Side-chain replacements in a nanobody against a DUF86 domain-containing protein

On this DUF86 domain-containing protein from Campylobacterales, the site mixes greasy side chains with aspartates and lysines across a loop and nearby helices. A binder faces the problem of covering nonpolar surface without burying charges that lack partners. All structures and binding outcomes here were computed, and none came from an assay.

Target: MSNSLLCDKLQDILEAIEIVQNRTVSILTPDKFTDSDDGLVLFDSILMRLQTIGETLKSIEKSDSVFFAKFADSDIEGAIKLRDIISHHYADINPAIVFDICKNHLDQLKSKIQTMLNEACR

Starting nanobody: QVQLVESGGGLVQAGGSLRLSCAASGSTSSITDMGWYRQAPGKERELVAAISLGNDYTYYADSVKGRFTISRDNAKNTVYLQMNSLKPEDTAVYYCAADLKGSPALYWGQGTQVTVSS

Here is the predicted structure of the unmutated complex.
């Protein structure tokens, strides 16, 4: 029943989400991403993790299409689209949009990934 | 060192309004941002609204946009959360938080209970 590669990909996504949430827990406004060198390093690290999440989801869509179709929704589609934006429009990314993703969207995505893990990782 | 004191919580019927206040005291000149978190029983704290004291940027969680308004009164070192069209899902302890220049951690108030009955 479980696919060890699929399970590993889902575990990697969950870990990346948790890293982003942990690194942004004390950020009240997007100004923190741009008001210092440390903030810029944080911002780049968040973008890298968000990009990796979307890449891994896209990989699952290609390799495990029947499984993926059971869980596809706007949260997953949004994460994949964000990966495209980061890959092609990095210089144009608005820190306020990234902040909103971290604060308003990651909990829902995390819950979806945990549900997928429960099915794939026995 | 900063102290934050919340007030304005209470019991209100769904559809009603409350205004929370957070008075900051102590070394307040270092405060760069202030905001409101809430924590419902069995849930983690979530950021509800925030305001930058250096510019006009405001943030709202999607669940409260259009219903809640954060504002400040610099003369009183006070931040307000106007909560309109309250829903039972808004029931939580509301915490004021402040981010200080050079501090890695937030300063927290003790919290004020908001209960919205159906």
């Amino acid at each position: 029943m479980s696919n060890s590669l699929l399970c590993d990909k889902l575990q990697d996504i969950l870990e990346a989400i948790e890293i982003v949430q942990n690194r942004t827990v004390s950020i009240l406004t997007p100004d923190k991403f741009t008001d210092s060198d440390d903030g810029l390093v944080l911002f780049d690290s968040i973008l890298m993790r968000l990009q990796t999440i979307g890449e891994t989801l896209k990989s699952i869509e290609k390799s495990d299409s029947v499984f993926f179709a059971k869980f596809a929704d706007s949260d997953i589609e949004g994460a994949i689209k964000l990966r495209d934006i980061i890959s092609h429009h990095y210089a144009d990314i608005n820190p306020a949009i990234v902040f909103d993703i971290c604060k308003n969207h990651l909990d829902q995505l995390k819950s979806k990934i945990q549900t997928m893990l429960n099915e794939a990782c026995r | 060192q900063v102290q934050l004191v919340e007030s304005g919580g209470g019991l209100v019927q769904a559809g009603g309004s409350l205004r929370l206040s957070c008075a900051a005291s102590g070394s307040t000149s270092s405060i760069t941002d202030m905001g409101w978190y809430r924590q419902a029983p069995g849930k983690e704290r979530e950021l509800v609204a925030a305001i930058s004291l250096g510019n006009d940027y405001t943030y709202y969680a999607d669940s409260v946009k259009g219903r809640f308004t954060i504002s400040r009164d610099n003369a009183k070192n006070t931040v307000y959360l106007q909560m309109n069209s309250l829903k039972p899902e808004d029931t939580a302890v509301y915490y004021c938080a402040a981010d200080l220049k050079g501090s890695p951690a937030l300063y927290w108030g003790q919290g004020t209970q908001v209960t919205v009955s159906s």

Numbering is sequential along each chain, rather than by an antibody scheme. Each round altered the nanobody's best design so far, called the baseline.

1. The first replacements were Met34→Val in CDR1 and Asn55→Ser in CDR2. Met34 had grazed target Leu28, and Asn55 had hydrogen-bonded to target Asp31. Predicted affinity improved greatly, and both were carried forward. The new side chains kept those contacts, while binder Tyr57 reached target Ala96 and binder Tyr60 and Asp62 gained hydrogen bonds to target Asn104. The pair may have let the nanobody settle better, but neither could be credited alone.

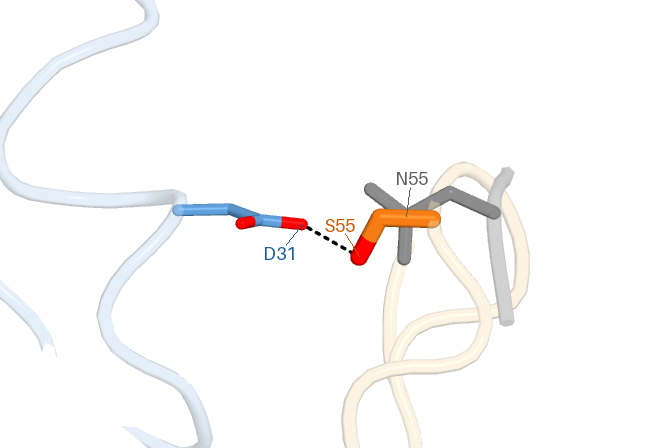
Asn55→Ser beside target Asp31, with the old side chain gray, the new one orange and target residues blue. In every panel, a dashed line is a polar contact in that particular model; a bond that most other predictions lack is treated as absent in the text.

2. Asp33→Leu changed a CDR1 residue that lay against target Leu28 and Thr29, hydrogen-bonded to Thr29 and sat near the like-charged Asp31. Put simply, the nanobody was predicted to stick far less tightly. No reliable binding pose emerged. Leucine cannot make that hydrogen bond, which probably mattered more than relieving the repulsion.

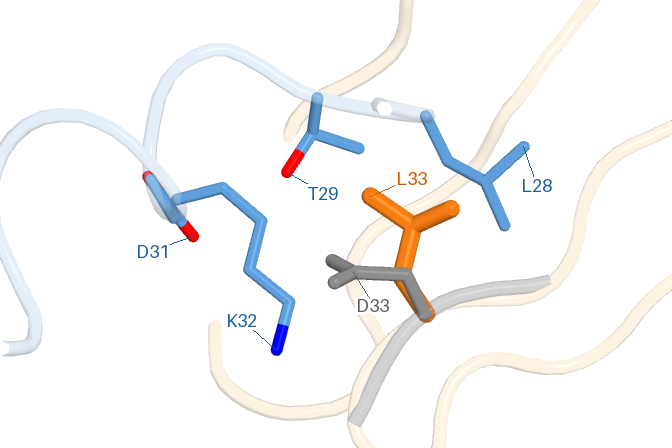
Asp33→Leu laid onto the earlier pose, with target Leu28, Thr29, Asp31 and Lys32.

3. Gly35→Glu, Tyr57→Val and Asp99→Ser came together. Gly35 had brushed target Leu28, Tyr57 had covered target Thr29, Pro30 and Ala96, and CDR3's Asp99 had formed a salt bridge with target Lys32. The result was a far looser predicted binder, with no dependable pose. Charge beside a leucine, a missing ring or the lost salt bridge could each have been responsible.

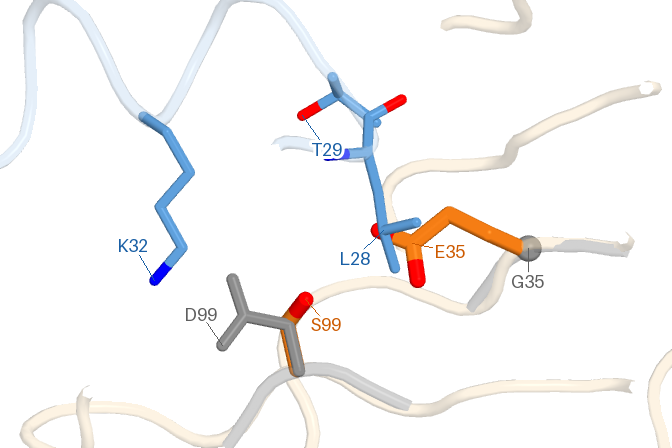
Asp99→Ser and Gly35→Glu laid onto the earlier pose, with target Leu28, Thr29 and Lys32.

4. Asp33→Thr and Ser55→His replaced hydrogen-bond partners of target Thr29 and Asp31, respectively. With these applied, predicted binding went down sharply, and the complex could not be placed with confidence. Threonine's hydroxyl may be a poor substitute for a carboxylate, though the bulkier histidine could also have been at fault.

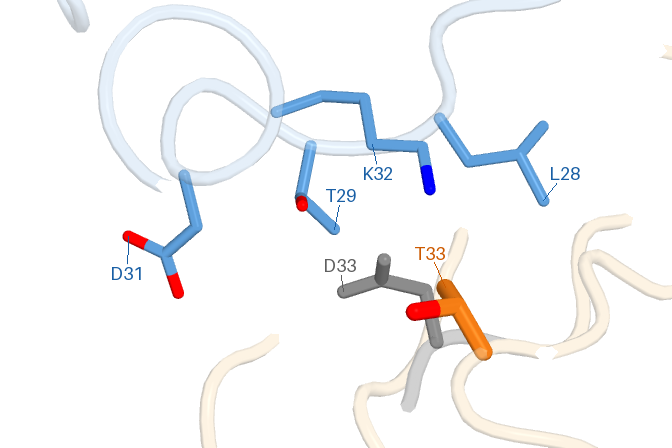
Asp33→Thr with target Leu28, Thr29, Asp31 and Lys32.

5. Thr32→Ala trimmed a CDR1 residue in light contact with target Lys32. Against the baseline, it ranked higher for predicted binding and was kept. Alanine remained peripheral, but target Lys32 gained a salt bridge from binder Asp33 and a backbone hydrogen bond from binder Leu100, while binder Lys65 lost its bridge to target Asp100. The smaller residue perhaps helped its neighbors gather around the target lysine.

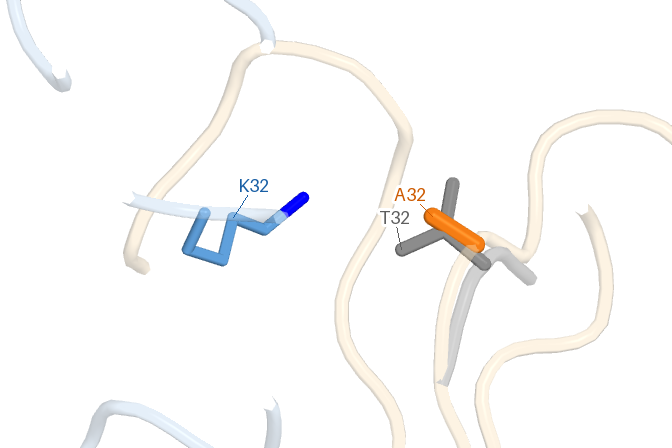
Thr32→Ala beside target Lys32.

6. Ser55→Gly removed the hydroxyl bonded to target Asp31, while Ala97→Val and Ala98→Tyr enlarged CDR3 residues that skimmed target Leu28. The variant was dropped, being predicted to bind worse. Val97 pressed against Leu28, but binder Tyr37 lost its own packing there, and neither Gly55 nor binder Ser52 bonded to Asp31. Those losses plausibly outweighed the gain.

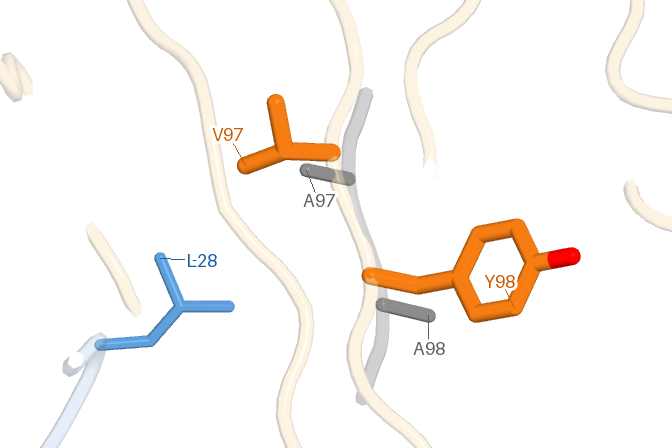
Ala97→Val and Ala98→Tyr near target Leu28.

7. Asp33→Thr returned with Ile51→Tyr and Ala98→Tyr. Asp33 had engaged target Leu28, Thr29 and Lys32, while Ile51 and Ala98 only grazed target Thr29 and Leu28, respectively. Predicted affinity worsened greatly, leaving no trustworthy pose. Losing Asp33 was the likeliest cause given round 2, although the tyrosines could have contributed.

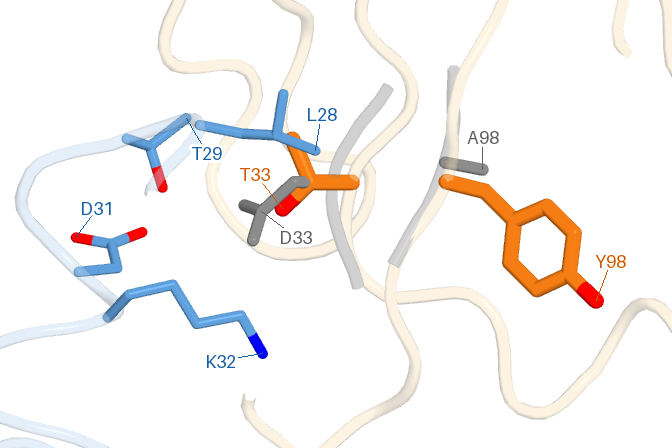
Asp33→Thr and Ala98→Tyr with target Leu28, Thr29, Asp31 and Lys32.

8. Thr28→Val and Ser30→Arg altered CDR1 positions with no lasting target contact. The nanobody was predicted to stick about as before, so the baseline stood. Neither new side chain engaged the target, which probably explains the indifference.

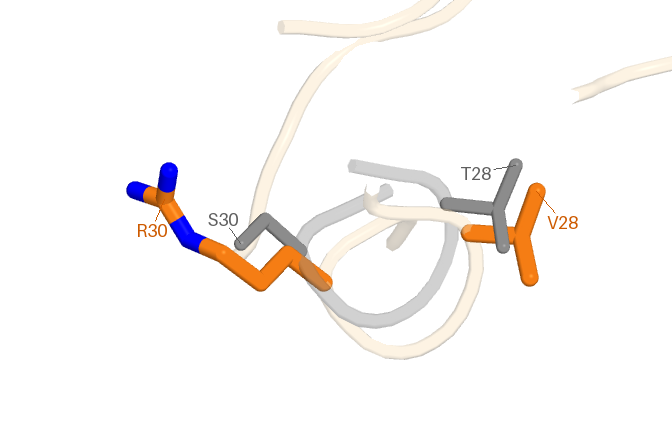
Thr28→Val and Ser30→Arg, with no target residue close enough to draw.

9. Thr28→Val was combined with Thr58→Arg in CDR2 and Pro104→Leu in CDR3. Neither threonine had held the target, and Pro104 had just brushed target Ser26. This gave a tighter predicted binder, and all three were retained. Leu104 rested against target Lys32 and Asp38, and binder Ser103 gained a backbone hydrogen bond to Lys32, although binder Asp33 lost its salt bridge. Leucine's reach and freer backbone offered a plausible explanation, but the replacement was never tested alone.

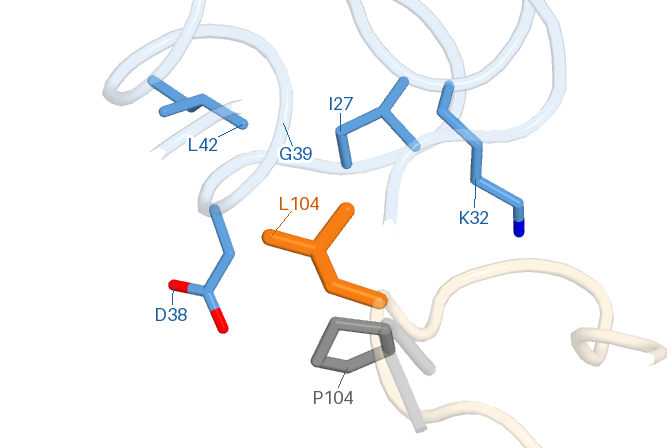
Pro104→Leu with target Ile27, Lys32, Asp38, Gly39 and Leu42.

10. Asp56→Gly changed a CDR2 residue with no stable contact, and Leu100→Gly changed one whose backbone bonded to target Lys32. Predicted binding stayed roughly flat, and neither was kept. Gly100 preserved the bond, as expected of an interaction that needs no side chain.

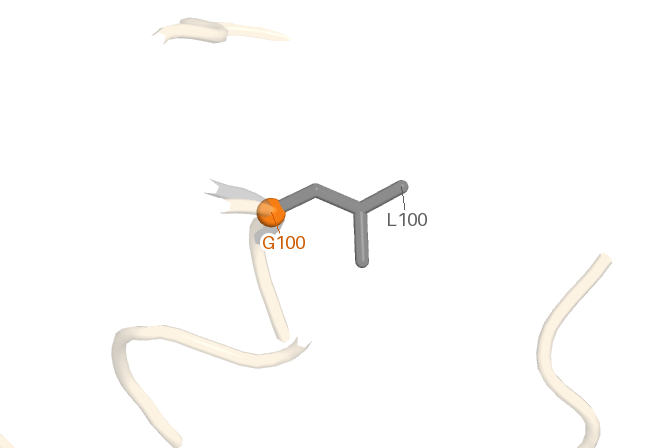
Leu100→Gly, with no target residue near enough to show.

11. Tyr57→Phe altered the ring over target Thr29 and Pro30, while Leu100→Glu and Ser103→Glu altered residues with backbone bonds to target Lys32. The variant ranked about level for predicted binding and was set aside. Both backbone bonds survived, and Phe57 also reached target Phe99, but binder Ser52 lost hold of target Thr29 and Asp31. Gains and losses may have canceled.

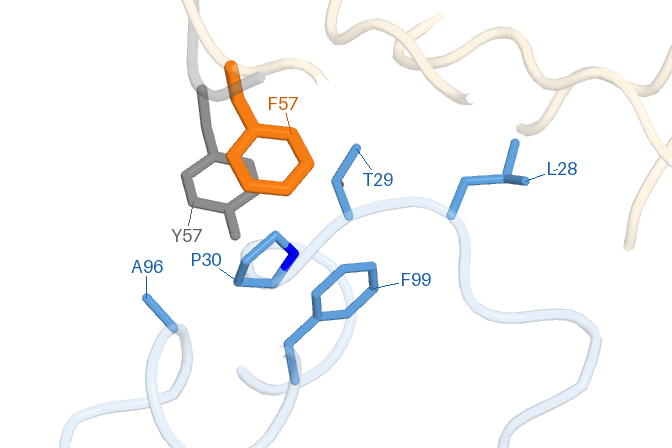
Tyr57→Phe with target Leu28, Thr29, Pro30, Ala96 and Phe99.

12. Ala98→Phe enlarged a residue at the fringe of target Leu28. It brought no real predicted gain or loss and was not adopted. The ring made equally scant contact, suggesting that it pointed away from the interface and that bulk here was not the main trouble in rounds 6 and 7.

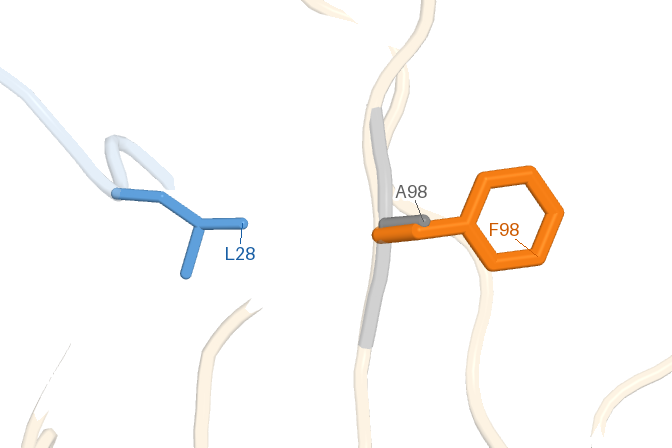
Ala98→Phe near target Leu28.

13. Ser55→Asn, Asp99→Ser and Leu104→Glu replaced the partner of target Asp31, the salt bridge to target Lys32 and the packing against target Lys32 and Asp38, respectively. Predicted affinity fell steeply. Asn55 kept its hydrogen bond, but Ser99 lost the bridge and Glu104 only skimmed target Ser26, Asp38 and Leu42. A weakened grip on Lys32 and repulsion from Asp38 were likely contributors.

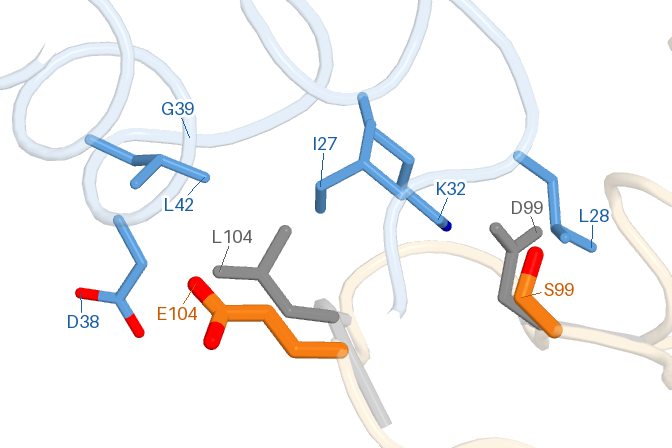
Leu104→Glu and Asp99→Ser with target Leu28, Lys32, Asp38 and Leu42.

14. Leu104→Phe put a ring where leucine met target Lys32 and Asp38. The nanobody was expected to stick about as tightly as before, and leucine stayed. Phenylalanine also reached target Ile27, Gly39 and Leu42, so wider contact did not mean stronger predicted binding.

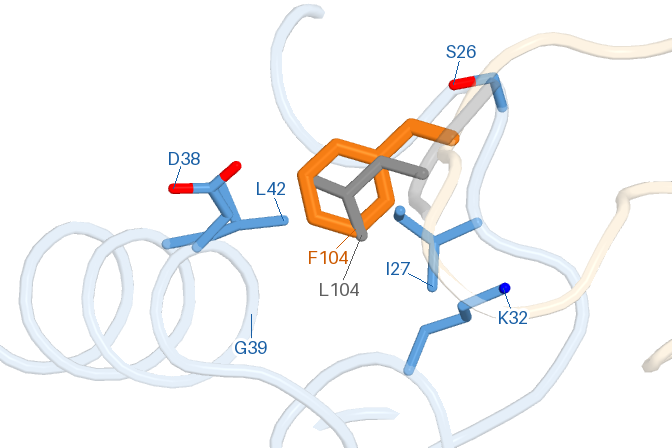
Leu104→Phe with target Ile27, Lys32, Asp38, Gly39 and Leu42.

15. Ile51→Leu, Tyr59→His and Asp99→Trp were evaluated together. Ile51 had grazed target Thr29, and Asp99 had paired with target Lys32. Tyr59 had lain along target Phe99, Lys103 and Asn104, hydrogen-bonding to the last. The result was a much looser predicted binder without a credible pose. Tryptophan cannot form the salt bridge and histidine has less reach than tyrosine, so either might have been responsible.

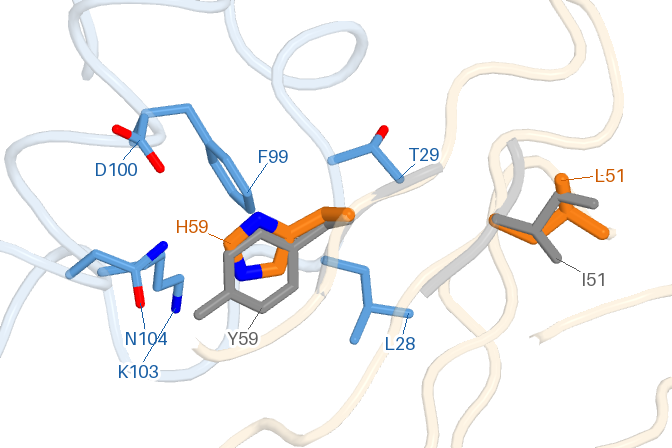
Tyr59→His and Ile51→Leu laid onto the earlier pose, with target Thr29, Phe99, Lys103 and Asn104.

16. Ala50→Met lengthened a CDR2 side chain seated against target Leu28. With it applied, predicted binding dropped markedly. Methionine touched target Leu28 and Thr29, but binder Ser52 lost its contacts with target Thr29 and Asp31. The extra bulk probably wedged the surfaces apart.

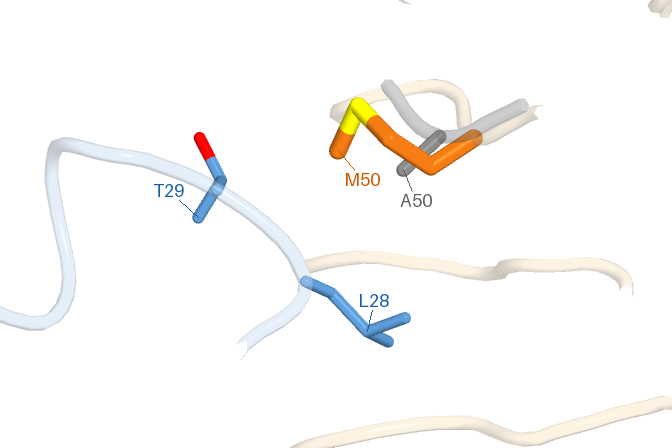
Ala50→Met with target Leu28 and Thr29.

17. Leu104→Met again varied the residue against target Lys32 and Asp38. It ranked about equally with the baseline for predicted binding and was not kept. Methionine met target Ile27, Asp38 and Gly39, suggesting that this patch accepted several nonpolar shapes.

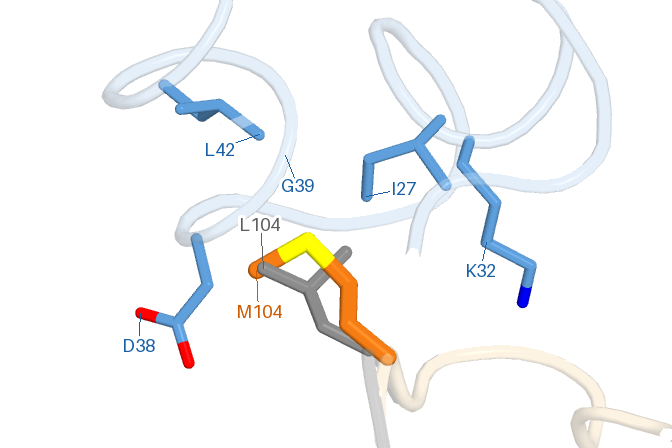
Leu104→Met with target Ile27, Lys32, Asp38, Gly39 and Leu42.

The best design came from round 9 and carried Thr28→Val, Thr32→Ala, Met34→Val, Asn55→Ser, Thr58→Arg and Pro104→Leu. Its predicted binding far exceeded the starting nanobody's, and its interface was modelled with confidence.

Final nanobody: QVQLVESGGGLVQAGGSLRLSCAASGSVSSIADVGWYRQAPGKERELVAAISLGSDYRYYADSVKGRFTISRDNAKNTVYLQMNSLKPEDTAVYYCAADLKGSLALYWGQGTQVTVSS

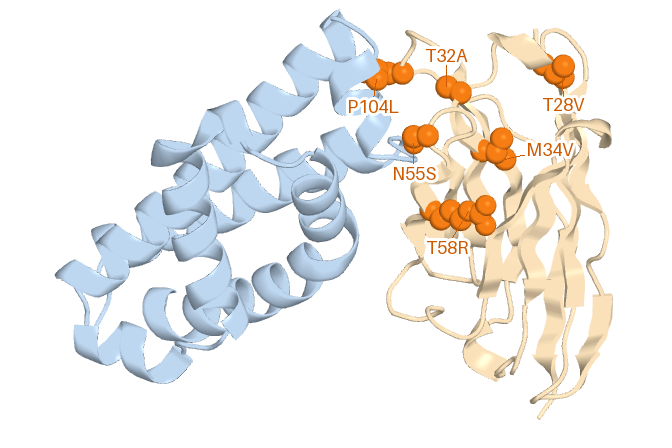
The whole final complex, with the target pale blue, the nanobody pale orange and side chains that differ from the start as orange spheres.

For this target, the predictions favored enclosing its Leu28 with binder Tyr37, Leu47, Leu106 and a small Ala50. They favored binder Asp33 bonding to target Thr29, serines at binder 52 and 55 bonding to target Asp31, and binder Asp99 pairing with target Lys32, supported by the CDR3 backbone. The best designs also kept an aromatic ring at binder 57 over target Pro30, Tyr59 beside target Phe99 and Asn104, and a sizable nonpolar residue at binder 104.

The clearest things to avoid were leucine at binder 33 and methionine at 50. Losing binder Asp99 or placing an acid at binder 104 also looked unfavorable, though these were tested only alongside other replacements.